# Reshaping a nanobody against an ASCH domain protein

The target is an ASCH domain-containing protein from Alphaproteobacteria. All structures here are computed, and binding is judged by a model's score rather than by experiment.

Target sequence: MVPRLFPGIVAGRKTSTIRWREGPIVPGLLRYVCDGDPALRTIVRVIRVTTMLLRAAAAFLGRAADWPDAVLLDGMREHYPAITLDDAVEIVEHLTPMETEAQQHEPSTVS

Starting nanobody: QVQLQESGGGLVQPGGSLRLSCAASGTISSGYSMGWYRQAPGKERELVASILPGGIINYAESVEGRFTISRDNVKNTLYLQMNSLKPEDTAMYYCRDEEYDSWGQGTQVTVSS

The two are predicted to dock like this:
Amino acid sequence: MVPRLFPGIVAGRKTSTIRWREGPIVPGLLRYVCDGDPALRTIVRVIRVTTMLLRAAAAFLGRAADWPDAVLLDGMREHYPAITLDDAVEIVEHLTPMETEAQQHEPSTVS
Amino acid sequence: QVQLQESGGGLVQPGGSLRLSCAASGTISSGYSMGWYRQAPGKERELVASILPGGIINYAESVEGRFTISRDNVKNTLYLQMNSLKPEDTAMYYCRDEEYDSWGQGTQVTVSS
């Protein structure tokens, strides 16, 4: 993960990521590592992974007002230069690091 | 293309440990994910653990806290350390390289008393 995005994950301000052609992700634990400083890492729980066209992602995430197509595409192309609005992406939704840590210490409610 | 060979499976009692290895011949892509999948009889193959680009690691809910994935890029080897094994972990385990859509032949893990 690029360094500028890592603080938002740690602080709980960013609870989703859009990924393209980076292999499957499933619900469970996911460890983010900051590029350039592997000691900086955080663990989140993935709760849902949804596949859709990139053009649909802003509305799905409730960011349509903030992310018109040009803004979304420009942001995605920082990591994926060849991506288009018609490419299928994975929307990875997860808990904050704090929520993840709290859940790991809860007694089982299914017992 | 890459060829993958799994090893380290076997019969173990509940609560036991095994370490799976996946040796790769050829170049392992550092820009694509590699992972461990498993398939129990009558079930579809499922992702167990993966290493994604940027050193991101993902574990399925069923194995979190018990399994640890790692990669040795010098040896071109992917590992799965499996602790606290349960009967429901019984399956054929496969290594996959997502860039080349390559699978190993699998190694059997059987957890039984």

Numbering runs sequentially along each chain, without an antibody scheme.

The binder lays CDR2 along a target strand, with Ile57 and Tyr59 pairing backbones with target Arg31 and Leu29. Binder Leu47, Leu52, Pro53 and Glu98 rest against the target loop spanning Glu22 to Val26, while framework Glu64 forms a salt bridge with target Arg45. Each variant is compared with the parent sequence, the best design so far.

## S50G and G54A

What happens when CDR2 loses one small side chain and gains another? The score hardly moves, and the parent stays. Position 50 gives up a faint touch on target Pro24, while Ala54 only grazes target Met1, Val33 and Asp35.

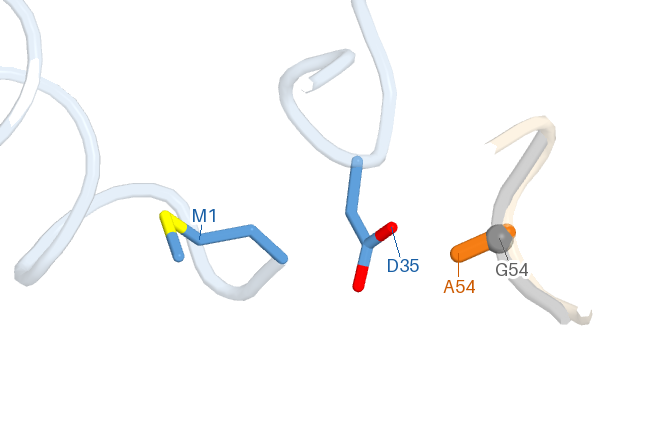
G54A near target Met1 and Asp35, with the old side chain gray, the new orange and target residues blue. In every panel, a dashed line is a polar contact in that particular model; the text counts only contacts that most of the models share.

## S50W and I57M

Can CDR2 take tryptophan and methionine? This variant scores far below the parent and is dropped. It has no reliable pose. Tryptophan may crowd target Pro24, or losing the strand-favoring isoleucine may loosen the pairing with target Arg31.

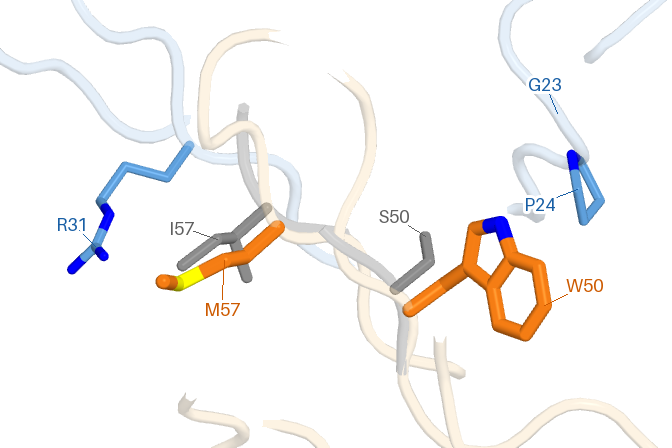
S50W and I57M with target Gly23, Pro24 and Arg31.

## P53Y and E98H

What do rings at 53 in CDR2 and 98 in CDR3 do? Computed binding goes up, and both changes are kept. Unlike proline, Tyr53 has a backbone NH, and its backbone hydrogen-bonds to target Arg19 and Glu22 while the residue rests on His79. His98 trades contact with target Pro24 for Glu22 and Gly23, bonding to Glu22's backbone. Removing an acid near that glutamate may also help.

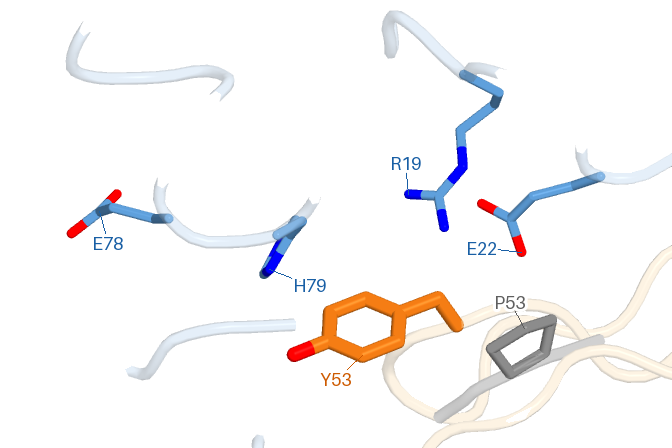
P53Y with target Arg19, Glu22, Glu78 and His79.

## G55F and H98K

How do phenylalanine in CDR2 and lysine in CDR3 fare? They bring a large predicted loss and are discarded. The model cannot place this binder with confidence. Phenylalanine may not fit beside target Arg31 and Val33, or lysine may fail to replace histidine's hold on target Glu22.

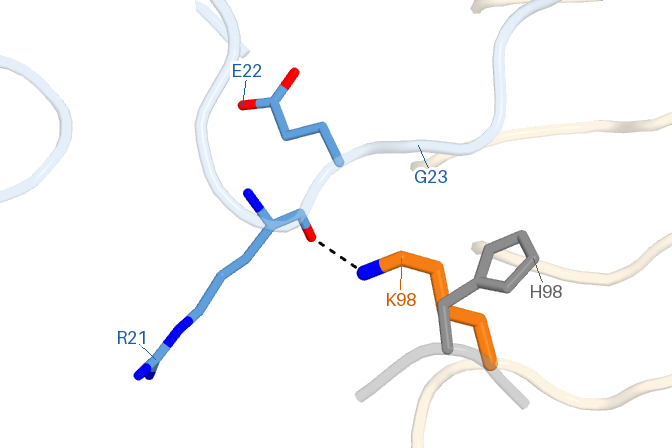
H98K with target Arg21, Glu22 and Gly23.

## S33D and Y53F

What if CDR1 gains an acid and residue 53 loses its hydroxyl? The variant is inferior by the score, so the parent stands. Binder Ser33 hydrogen-bonded to target Glu22, whereas Asp33 only brushes Gly23, and Phe53 makes no lasting contact. Repulsion between the acids could be unseating this region.

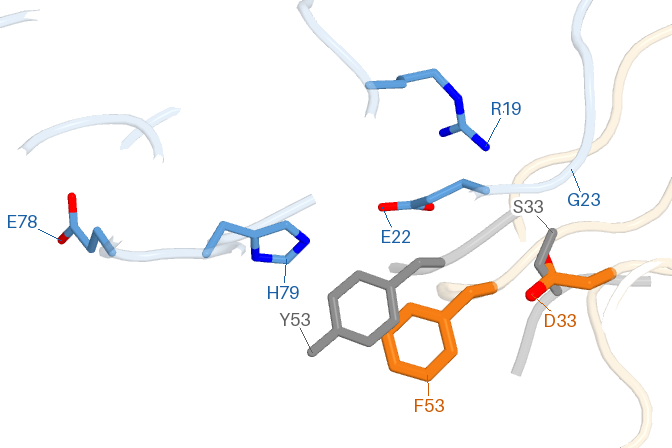
S33D and Y53F with target Arg19, Glu22, Gly23, Glu78 and His79.

## G55S and Y59D

Do two polar changes in CDR2 matter? Predicted binding is essentially level, and neither is adopted. Ser55 stays at the fringe of the interface. Asp59 keeps the backbone pairing with target Leu29 and adds a salt bridge to Arg31, with no visible net benefit.

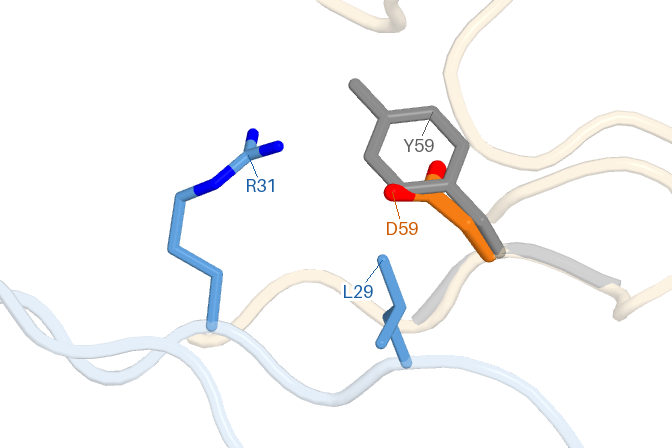
Y59D with target Leu29 and Arg31.

## Y53S and G54D

What about serine and aspartate side by side in CDR2? The pair is predicted to strengthen binding and enters the parent sequence. Ser53 replaces ring packing with hydrogen bonds to target Glu22 and His79. Where glycine offered only a backbone bond to target Met1, Asp54 bonds to Met1's backbone, packs against Met1 and His79, and forms a salt bridge with Arg19. These gains apparently outweigh its closeness to the negative Glu22.

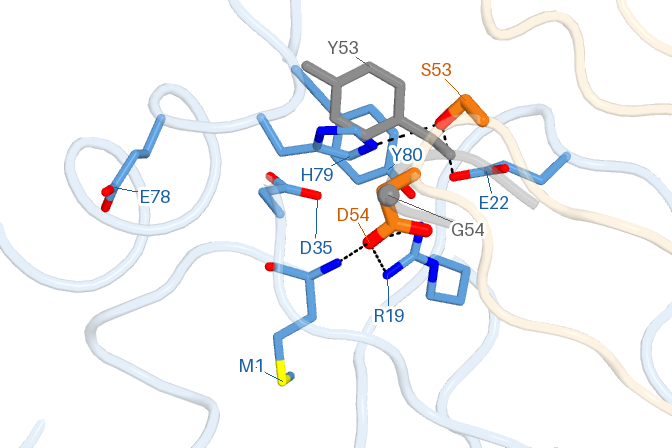
Y53S and G54D with target Met1, Arg19, Glu22, Asp35, Glu78, His79 and Tyr80.

## L52A and N58M

Can CDR2 manage with alanine at 52 and methionine at 58? Computed binding drops sharply, and the parent remains. Leu52 lay against target Arg19, Glu22 and Ile25, but alanine scarcely reaches the first two. Met58 packs on target Ile25 and Leu30 yet lacks asparagine's hydrogen bonds to the Val26 and Leu29 backbone. Either loss could be responsible.

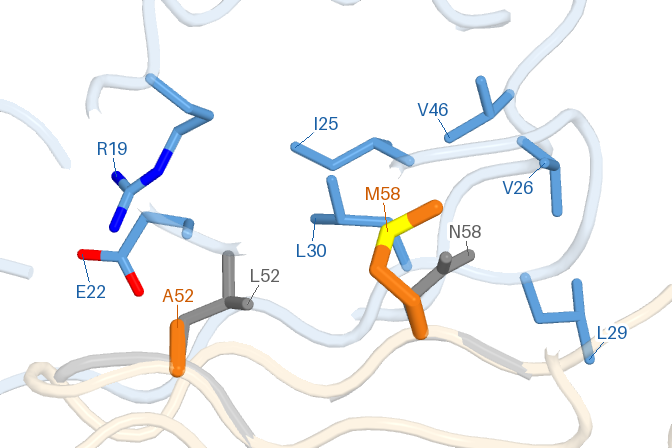
L52A and N58M with target Arg19, Glu22, Ile25, Val26, Leu29, Leu30 and Val46.

## I57T and Y59D

What follows from making two CDR2 strand residues more polar? The variant roughly ties with the parent, which is retained. Thr57 loses isoleucine's packing on target Arg31, and Asp59 forms no salt bridge this time. Both backbone pairings survive, suggesting that they matter more than these side chains.

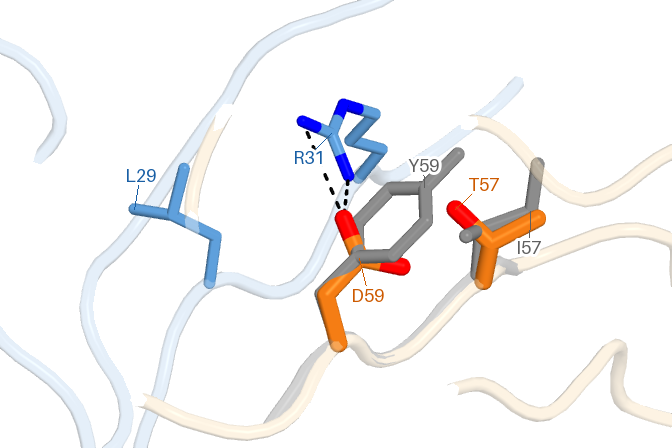
I57T and Y59D with target Leu29 and Arg31.

## S53N and I56Y

Is there room in CDR2 for two larger residues? The variant scores far below the parent and is set aside. No dependable pose emerges. Asparagine may upset serine's bonds to target Glu22 and His79, or tyrosine may overfill isoleucine's place against target Leu30 and Tyr32.

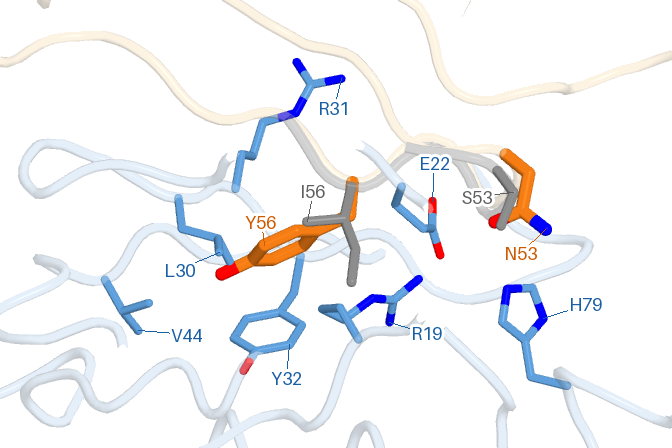
S53N and I56Y, laid onto the earlier design's pose, with target Arg19, Glu22, Leu30, Arg31, Tyr32, Val44 and His79.

## D54I and Y59S

What if 54 turns hydrophobic and 59 shrinks? The predicted loss is large, and both changes are discarded. Ile54 still touches target Met1 and His79, but the Arg19 salt bridge and Met1 hydrogen bond are gone. Ser59 still pairs with target Leu29, making position 54 the likelier cause.

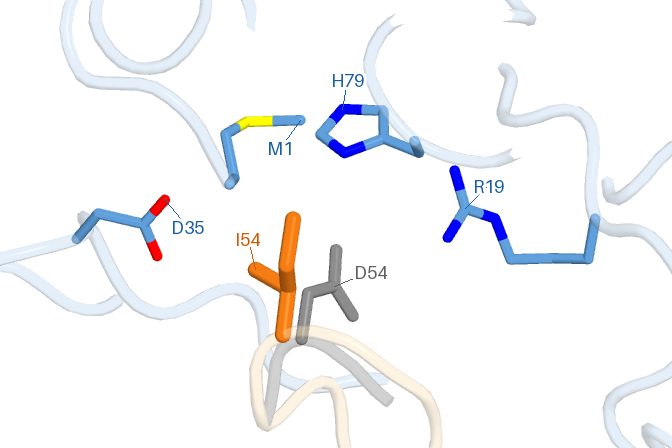
D54I with target Met1, Arg19, Asp35 and His79.

## I57V and H98L

How do valine in CDR2 and leucine in CDR3 compare? Together they are predicted to weaken binding greatly, so the parent stays. Val57 preserves isoleucine's contacts with target Arg31. Leu98 touches target Glu22 but loses the hydrogen bond to its backbone and the packing on Gly23, which points toward histidine's importance.

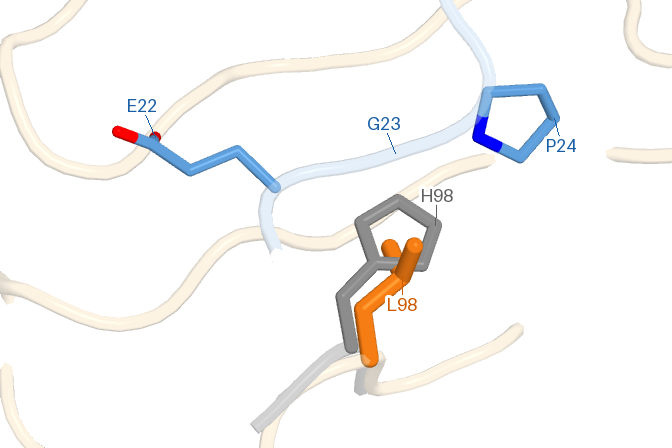
H98L with target Glu22, Gly23 and Pro24.

## L52M and G55A

Do two modest CDR2 changes register? They give a predicted gain, and this variant becomes the parent. Met52 covers target Arg19, Glu22 and Ile25 as leucine did, and Ala55 remains peripheral. Elsewhere, binder Ser33 gains a hydrogen bond to target Glu22, and binder Glu64 meets target Gly28. Flexible methionine may let the surfaces settle together, though the contacts give no clear explanation.

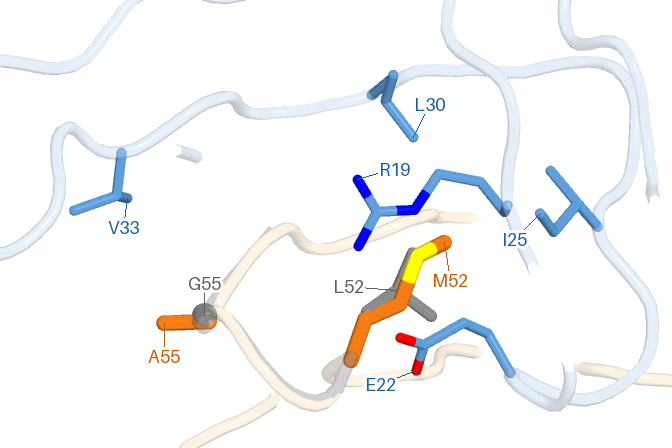
L52M and G55A with target Arg19, Glu22, Ile25, Leu30 and Val33.

## M52L and Y59F

What if leucine returns while residue 59 sheds its hydroxyl? Computed binding goes down, and neither change is kept. Leu52 holds only target Glu22, losing Arg19 and Ile25, and binder Ser33's bond to Glu22 disappears. Phe59 pairs with target Leu29 as before, so the evidence leans toward methionine mattering.

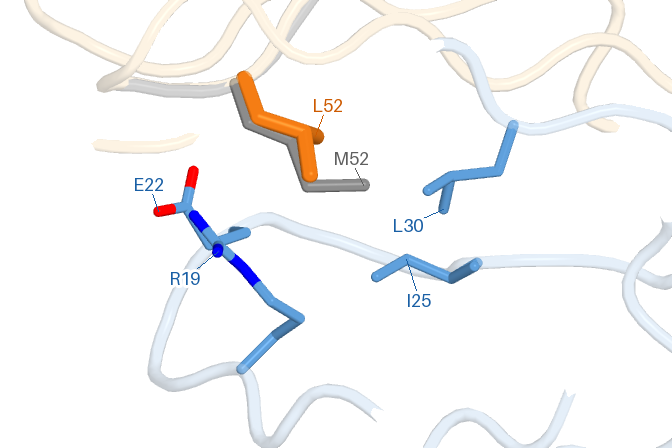
M52L with target Arg19, Glu22, Ile25 and Leu30.

## D54T and N58Y

Can threonine and tyrosine serve at these CDR2 positions? The variant is far inferior by the score and is dropped. Its placement is too uncertain to read contacts. Threonine cannot form a salt bridge with target Arg19, and tyrosine is probably too large to copy asparagine's bonds to the target backbone.

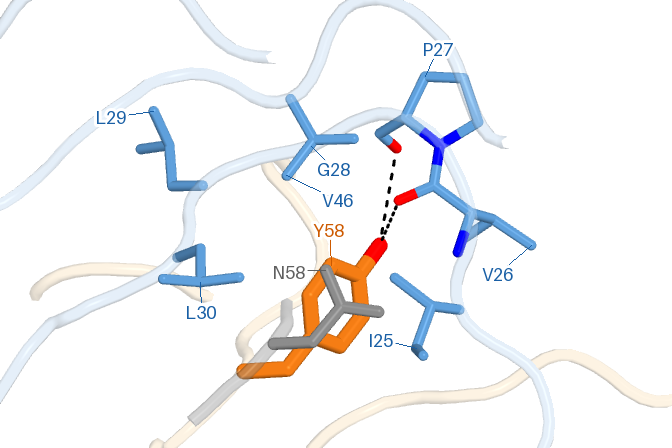
N58Y with target Ile25 through Leu30 and Val46.

## M52L and D54G

What happens when two positions revert to their starting residues? Predicted binding falls steeply, leaving the parent in place. Gly54 has no persistent contact, Leu52 misses target Arg19, and binder Ser33 again loses its bond to target Glu22. A new bond from binder Ser53 to target Arg19 apparently cannot compensate.

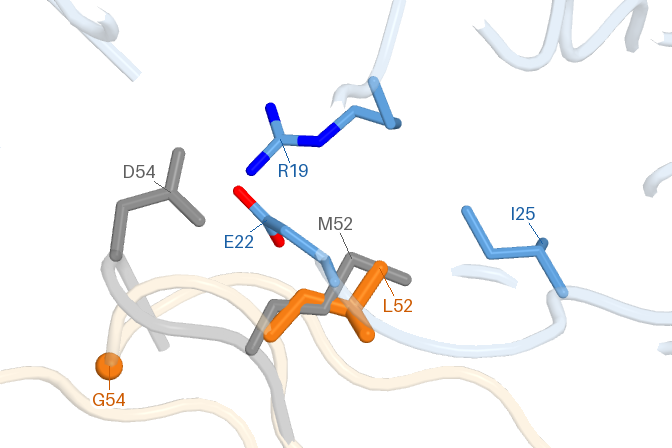
M52L and D54G, with the old binder laid onto the new pose, beside target Arg19, Glu22 and Ile25.

## S53Y and Y59R

How does tyrosine at 53 fare now, alongside arginine at 59? The pair scores far below the parent and is not kept. Tyr53 packs on target Glu22, His79 and Tyr80 but gives up serine's side-chain hydrogen bonds, while binder Asp54 loses its Met1 bond and His79 contact. A ring that worked beside glycine may crowd aspartate. Arg59 keeps its backbone pairing, though its charge could be unwelcome near target Arg31.

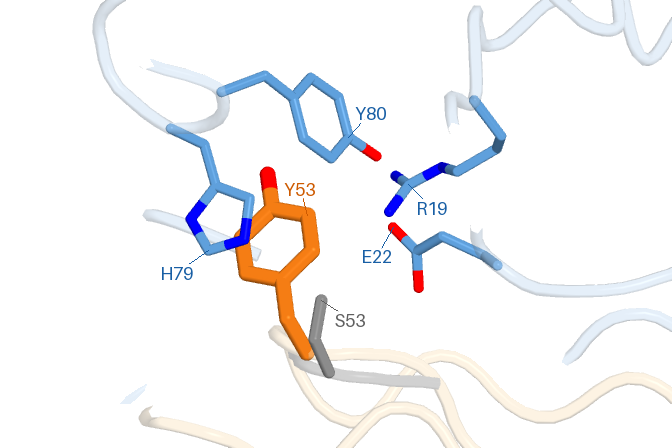
S53Y with target Arg19, Glu22, His79 and Tyr80.

## What this target wants

The best design carries L52M, P53S, G54D, G55A and E98H. It scores far above the start and has a confidently predicted interface.

Final nanobody: QVQLQESGGGLVQPGGSLRLSCAASGTISSGYSMGWYRQAPGKERELVASIMSDAIINYAESVEGRFTISRDNVKNTLYLQMNSLKPEDTAMYYCRDHEYDSWGQGTQVTVSS

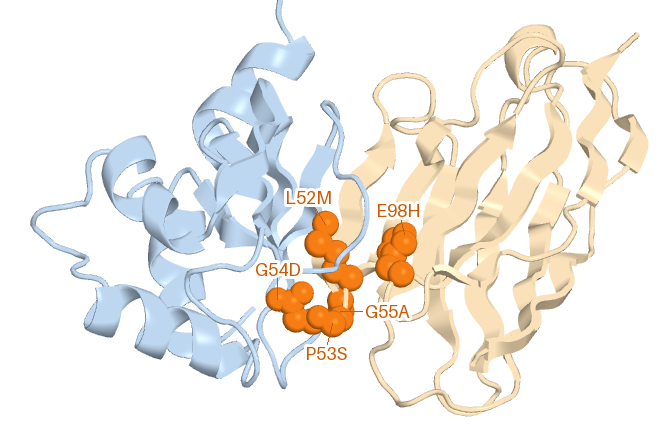
The final complex, with the target pale blue, the binder pale orange and changed side chains as orange spheres.

The predictions favor a CDR2 strand paired with target Leu29 and Arg31 through binder positions 59 and 57, where side chains have some freedom. Flanking residues appear to need a closer fit: isoleucine at 56 against target Leu30 and Tyr32, and asparagine at 58 to bond to the target backbone. Framework Tyr37, Leu47 and Glu64 add support at target Pro24, Val26 and Arg45, respectively.

Around target Arg19, Glu22 and His79, the model prefers a flexible hydrophobic methionine at binder position 52, a small hydrogen-bonding serine at 53 and an aspartate at 54 to meet the arginine. Binder Ser33 and His98 complete the hydrogen bonding to target Glu22.

Changes to avoid, by these predictions, include bulk at 50, 55, 56 or 58, an acid at 33, alanine at 52, loss of the acid at 54, and leucine or lysine at 98. Because every variant combines two changes, each single-position preference remains an inference.